Minibinder design against an archaeal Fic family protein

The starting design is a 92-residue minibinder that meets its target, an archaeal Fic family protein or one domain of it, mainly through helix 2, helix 4 and a C-terminal loop.

Target sequence: MVFYITKEEVMQTNKGLVFLYSQSHAVQQEANLDHVLDRMQHYGENIAGSREKTLKKAAYLLYHLAYDAHVFADGNKRTALTSTLFFLHHNGLGFPSETDSKEKQEEIAGFMKDTAEGKKSLSAVYRWLDLVVVKQE

Starting design: SKEKIIKLIEKEFDRIIKNIENYSDEFVKIVVKLAELYGIESNVDLKDEKKDIMKKLKKIALKYFKKHPDEAKYFFFELLLEGLGLGPKVPD

Predicted complex (target, then binder):
């Protein structure tokens, strides 16, 4: 069974993240958030393996929140990444504990930039998550 | 459950403190500001060493979230993103 991030969790995530940089929590395309969260539930549902199913859904969430949903005025990339981590943790997954090196930070930031610019396909986002995501203890 | 999230917060603070040389003074100010979002008054002196500021923030934050566990999950993931250095590197 997959444990989903809620709309409220995504909204509160954006609110907190933009506060830190004196930006505004302004929702521009709320219906797109509703649509992404609804479609996420159907996407990959036929997949039997728990890890693959969860990561397909995580990739869907990350890709659409970062690239084309345009839910918020500010912080769409940060909200996409944080919301995806939130979803992964609900399901016993996450980034490795040693992801704090400058090289890993630059890799993740570059990937998010490329995703937001349309340079990464949905399948490329899945493959990246499959490489970097680990079981949480 | 709420004990698990509070342990995750503690673990993330410990990771940051252990690797404090990788974090700027600006990062420490961001974590102070994150605590302020939740109404946590840290009373830290920003002239103190980064490691000492973060140890004080850790103590106060854990005390707060033991009393306010429903907010702990949002604080954890916000701290996690910032602690990974991704906030300033993943702008809008």
């Amino acid at each position: 069974m997959v444990f989903y991030i809620t709309k409220e969790e995504v909204m509160q995530t954006n609110k907190g993240l933009v506060f830190l940089y004196s930006q505004s929590h302004a929702v521009q395309q709320e219906a797109n958030l509703d649509h992404v969260l609804d479609r996420m539930q159907h996407y990959g549902e036929n997949i039997a393996g728990s890890r693959e199913k969860t990561l397909k859904k995580a990739a869907y969430l990350l890709y659409h929140l970062a690239y084309d949903a345009h839910v918020f005025a500010d912080g769409n990339k940060r909200t996409a990444l944080t919301s995806t981590l939130f979803f992964l943790h609900h399901n016993g997954l996450g980034f490795p504990s040693e992801t704090d090196s400058k090289e890993k930070q630059e890799e993740i930031a570059g990937f998010m930039k490329d995703t937001a610019e349309g340079k990464k396909s949905l399948s490329a986002v899945y493959r990246w998550l499959d490489l970097v995501v680990v079981k949480q203890e | 459950s709420k004990e698990k999230i509070i342990k995750l917060i503690e673990k993330e603070f410990d990771r940051i403190i252990k690797n404090i040389e990788n974090y700027s003074d600006e990062f420490v100010k961001i974590v102070v500001k994150l605590a302020e979002l939740y109404g946590i008054e840290s009373n830290v002196d920003l002239k103190d060493e980064k490691k000492d500021i973060m140890k004080k923030l850790k103590k106060i934050a854990l005390k707060y979230f033991k009393k306010h566990p429903d907010e702990a999950k949002y604080f954890f993931f916000e701290l996690l993103l910032e602690g990974l250095g991704l906030g300033p590197k993943v702008p809008d």

Helix 2 lies against target F19, L20 and Y21. Helix 4 runs across a largely hydrophobic surface that includes target L17, L81, L85 and F86, and the loop reaches target K77, R78 and the helix bearing Q105 and M112. Residues belong to the binder unless labelled as the target's. All structures here are models, so every effect on binding is a prediction rather than a measurement. The starting design is the first lead.

Variant 1. K to E at position 33, together with G to H at position 83, is predicted to weaken binding greatly. In helix 2, K33 lies against target F19 and L20 and hydrogen bonds to target S22 and the F19 backbone, while G83 in helix 4 has no stable contact. The variant yields no reliable bound model, so the effects of the charge reversal and the added bulk cannot be separated.

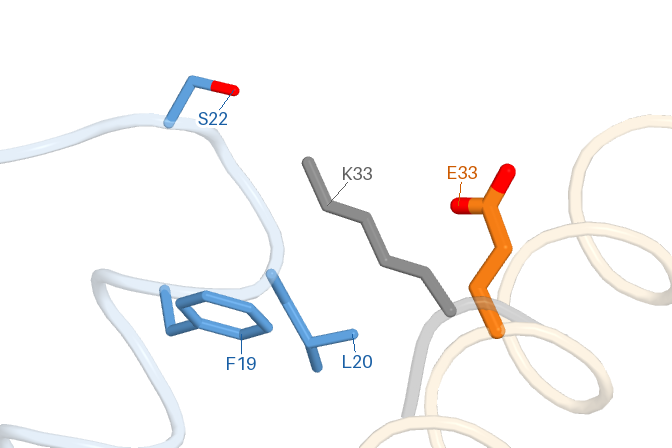
K33E beside target F19, L20 and S22, with the old side chain gray, the new one orange and target residues blue. Only one of the repeated predictions is pictured each time, with dashes for its possible hydrogen bonds; the text follows the consensus of the predictions, so the two can differ.

Variant 2. L to Q at position 37 is predicted to be harmless, with no clear gain. This helix 2 leucine rests on target G16 and F19. Glutamine keeps F19, shifts toward target L20 and hydrogen bonds to its backbone, which may offset contacts lost elsewhere. The lead keeps L37.

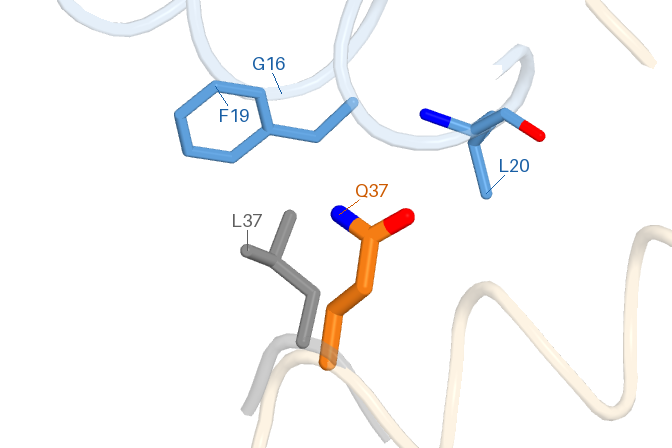
L37Q with target G16, F19 and L20.

Variant 3. R to Y at position 15 is predicted to weaken binding. R15, in helix 1, forms a salt bridge with target D100. Tyrosine still touches and hydrogen bonds to D100, but a neutral hydroxyl is probably a poorer partner for the carboxylate than a positive charge.

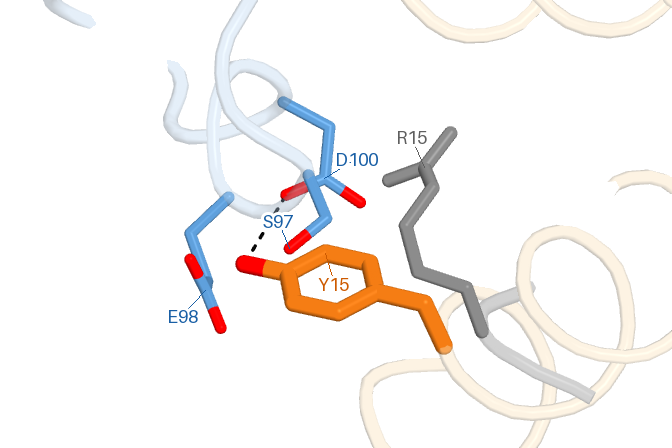
R15Y with target S97, E98 and D100.

Variant 4. V to I at position 90 and D to N at position 92 are together predicted to be harmful. In the loop, isoleucine keeps valine's contacts with target K77, R78 and A109 but loses M112. D92 hydrogen bonds to the backbone of target G75 and N76, whereas N92 bonds to target Q23 and, through its own backbone, K77. Either mutation could be responsible.

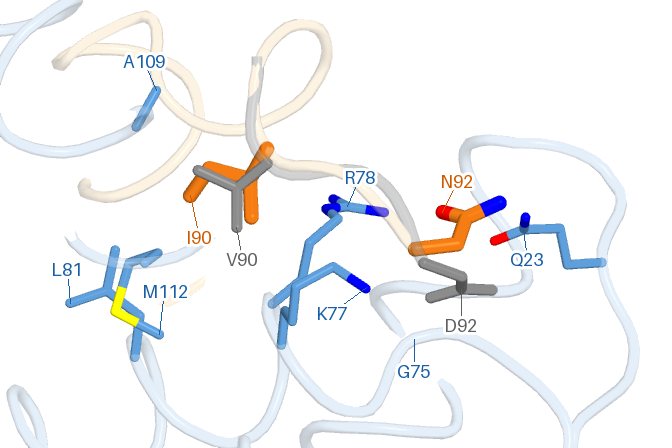
V90I and D92N with target Q23, G75, K77, R78 and M112.

Variant 5. With R to N at position 15, binding is predicted to weaken. The short, neutral asparagine still touches target D100 but cannot form the salt bridge. As with tyrosine, the missing charge is the likely cause.

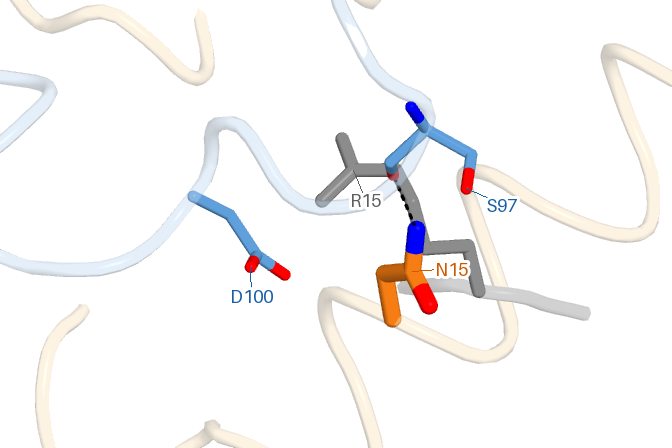
R15N with target S97 and D100.

Variant 6. Combining E to Q at position 78 with L to W at position 86 is predicted to be harmful. On helix 4, Q78 rests on target G16 just as E78 does. In the loop, tryptophan keeps leucine's contacts with target L81 and I108 but loses Q105. The large ring may fit poorly, though the lost charge at position 78 could also matter.

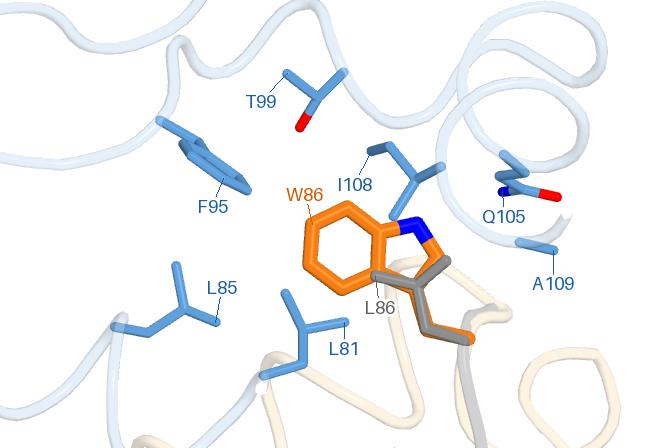
L86W with target L81, Q105, I108 and A109.

Variant 7. F to Y at position 77 is predicted to weaken binding sharply. F77 projects from helix 4 onto target L85, F86 and H89. Tyrosine gains a hydrogen bond to H89 but loses L85. The hydroxyl seems to pull the ring off part of a hydrophobic seat, at a cost the new bond does not repay.

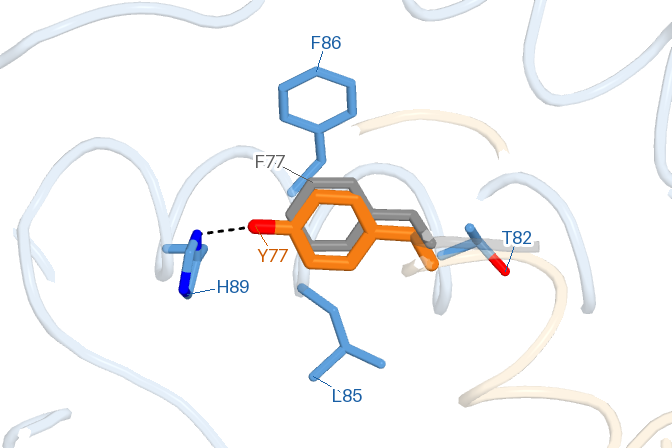
F77Y with target T82, L85, F86 and H89.

Variant 8. K to I at position 33 is predicted to be very harmful. Isoleucine touches only target L20, giving up the packing on F19 and the hydrogen bonds to S22 and the F19 backbone. The site appears to need lysine's combination of a long carbon chain and a terminal hydrogen bond donor.

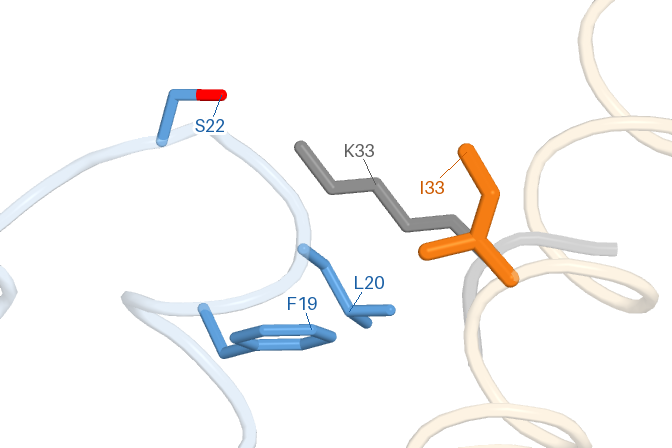
K33I with target F19, L20 and S22.

Variant 9. On its own, D to N at position 92 is predicted to weaken binding. The last residue loses its hold on target D74, G75 and N76, leaving a bond from its backbone to target K77. A carboxylate probably suits the target's backbone NH groups and nearby positive charges better than an amide. This mutation could also account for the outcome of variant 4.

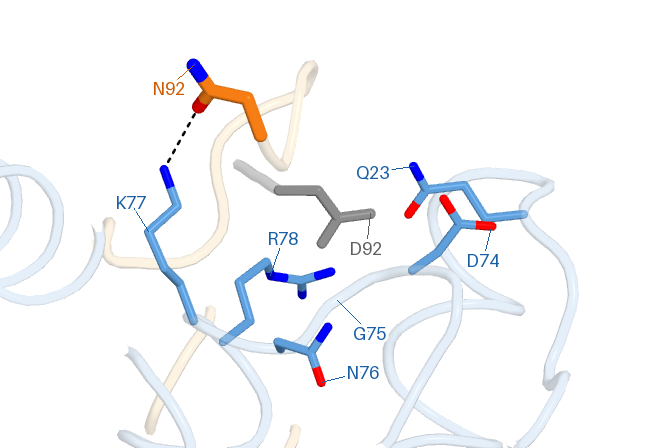
D92N with target D74, G75, N76 and K77.

Variant 10. E to D at position 82, paired with P to Q at position 88, is predicted to be harmful. E82 in helix 4 lies on target L20 and Y21 and hydrogen bonds to Y21; the shorter aspartate keeps only the bond. In the loop, Q88 rests on target Y21, which proline only grazes. Binder L81 also loses target L17 and R78. Reduced packing may explain the result, but neither mutation is isolated.

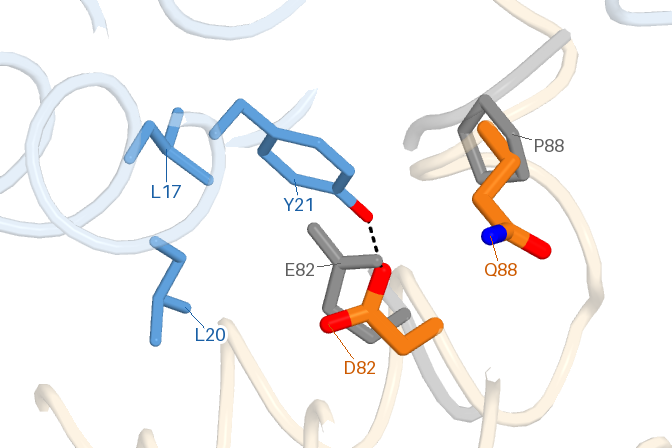
E82D and P88Q with target L17, L20 and Y21.

Variant 11. A large loss of binding is predicted for E to Q at position 82 with L to V at position 86. Q82 keeps the hydrogen bond to target Y21 but no longer packs on it or on L20. The smaller V86 retains target Q105 and I108 but falls short of target L81. Both sites lose packing, and either may drive the decline.

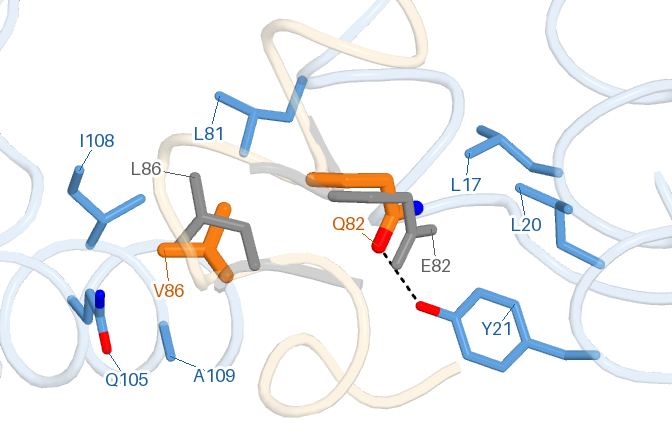
E82Q and L86V with target L20, Y21, L81, Q105 and I108.

Variant 12. F to E at position 77 is predicted to be severely harmful, and no reliable bound model emerges. The mutation replaces the ring that covers target L85, F86 and H89 with a carboxylate. Together with the tyrosine result, this suggests that the site tolerates polar groups badly.

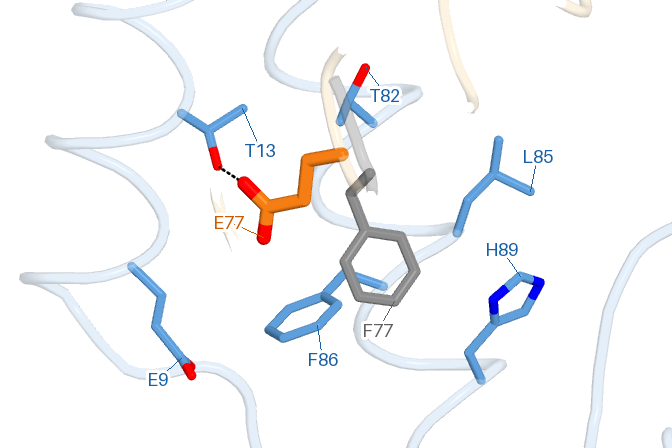
F77E with target E9, L85, F86 and H89.

Variant 13. L to V at position 37 plus L to N at position 84 is predicted to weaken binding. V37 keeps target F19 but loses G16, and nearby K33 loses its hold on F19. On helix 4, L84 rests on target T99 and bonds through its backbone to target Q105, whereas N84 only brushes Q105 and E98. Looser packing at either site could explain the result.

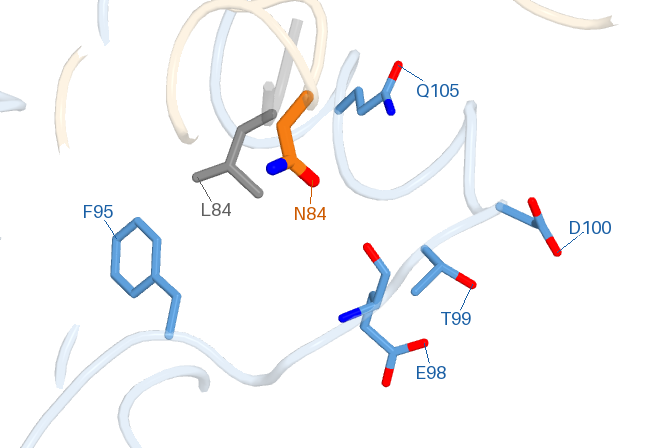
L84N with target E98, T99 and Q105.

Variant 14. V to I at position 90 and P to K at position 91 are together predicted to strengthen binding. I90 keeps valine's contacts with target K77, R78, A109 and M112. P91 offers only a backbone hydrogen bond to target K77, while K91 lies against target Y21 and bonds through its backbone to target R78. Lysine's reach and freer backbone may help, but the credit belongs to the pair. This variant becomes the current lead.

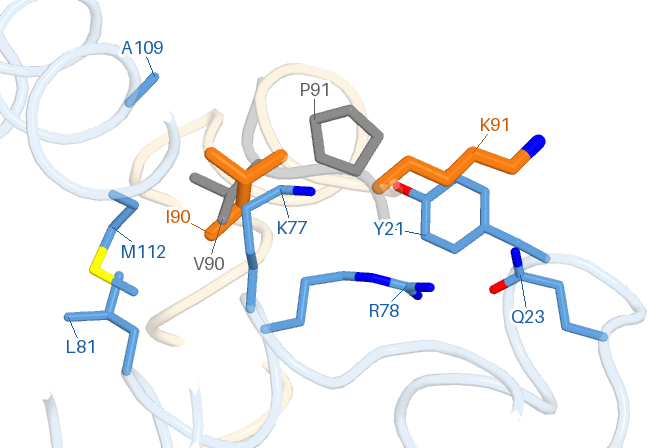
V90I and P91K with target Y21, K77, R78, A109 and M112.

Variant 15. G to E at position 87 is predicted to be harmful relative to the current lead. The loop glycine only skims target Y21 and R78. Glutamate packs against Y21, but L84 loses target T99 and K89 loses target Q105. The loop may depend on glycine's flexibility here, so G87 stays.

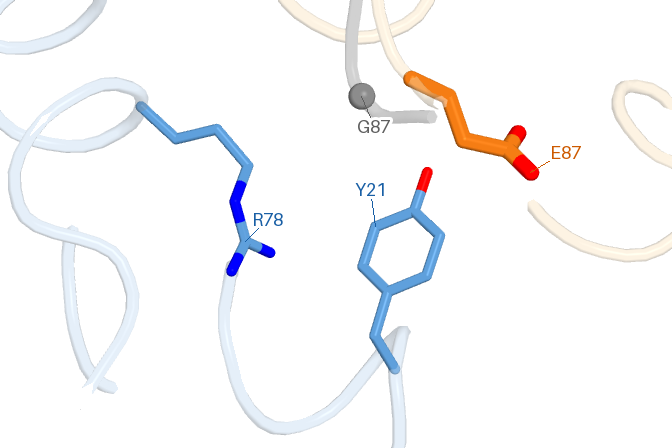
G87E with target Y21 and R78.

Variant 16. G to N at position 85 is predicted to be helpful. Both residues make only marginal contact with target Q105, so direct contacts do not explain the gain. Elsewhere, N19 gains a hydrogen bond to target D100 and K91 gains one to target Y21, while K89 moves from target Q105 to K113 and I90 loses target A109. Asparagine may favor a slightly different loop shape. The mutation joins I90 and K91 in the current lead.

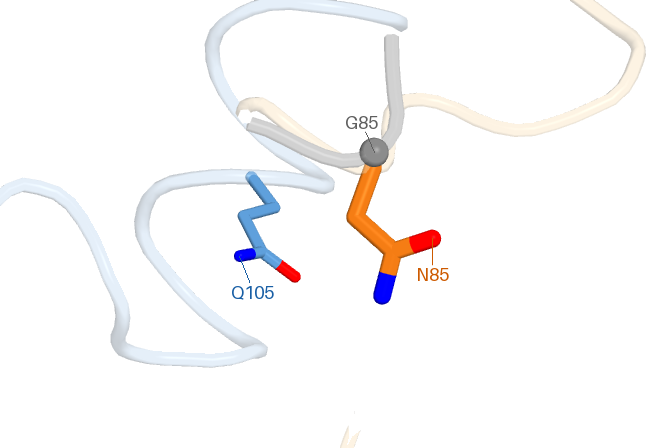
G85N with target Q105.

Variant 17. L to V at position 81 with K to E at position 91 is predicted to weaken binding greatly. Binder L81 in helix 4 sits among target L17, R78 and L81, while the shorter valine meets only target T82. E91 loses lysine's packing and hydrogen bonds with target Y21 and R78. Both sites give up substantial contact, and their shares of the loss are unknown.

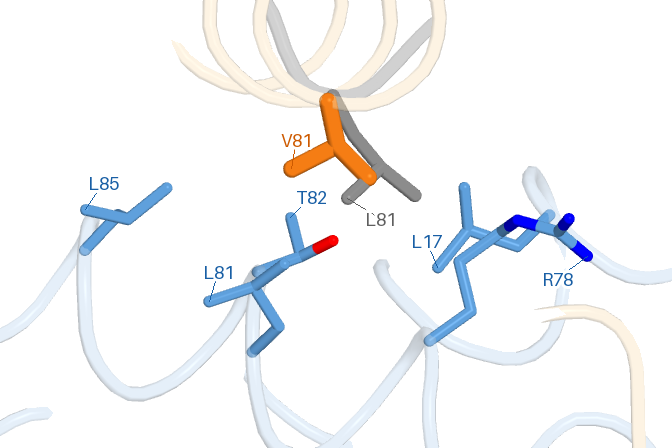
L81V with target L17, R78, L81, T82 and L85.

The best design overall is variant 16, which is predicted to bind much more strongly than the start and has a confidently modelled interface. It carries G to N at position 85, V to I at position 90 and P to K at position 91, all in the C-terminal loop.

Final design: SKEKIIKLIEKEFDRIIKNIENYSDEFVKIVVKLAELYGIESNVDLKDEKKDIMKKLKKIALKYFKKHPDEAKYFFFELLLEGLNLGPKIKD

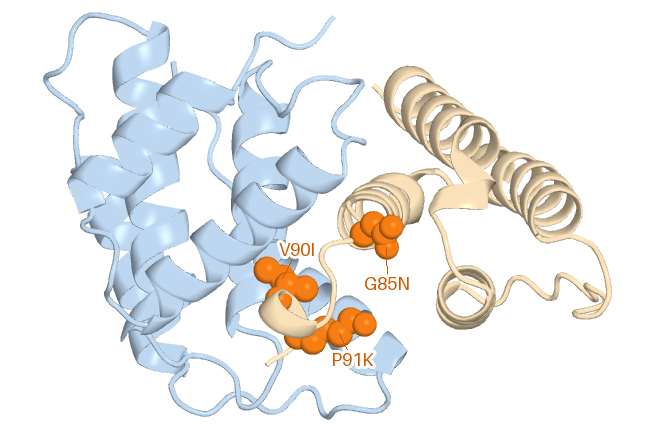
The final complex, with the target pale blue, the binder pale orange and the side chains that differ from the start shown as orange spheres.

Against this target, the predictions most clearly favor phenylalanine at position 77, on target L85, F86 and H89, and lysine at position 33, beside target F19, L20 and S22. They disfavor polar groups at 77 and a short hydrophobic side chain at 33. Charge appears useful at the edges, with R15 near target D100 and D92 near target K77, although the R15 salt bridge is not seen in the final model. Position 37 accepts leucine or glutamine.

Paired mutations give less certain support for keeping leucines at 81, 84 and 86 and glutamate at 82, which packs on target L20 and Y21. In the loop, the predictions favor N85, G87 and the combination of I90, against target K77, R78 and M112, with K91, against target Y21 and R78. They caution against shortening well-packed side chains, removing the edge charges, or trading hydrophobic contact at position 77 for a hydrogen bond.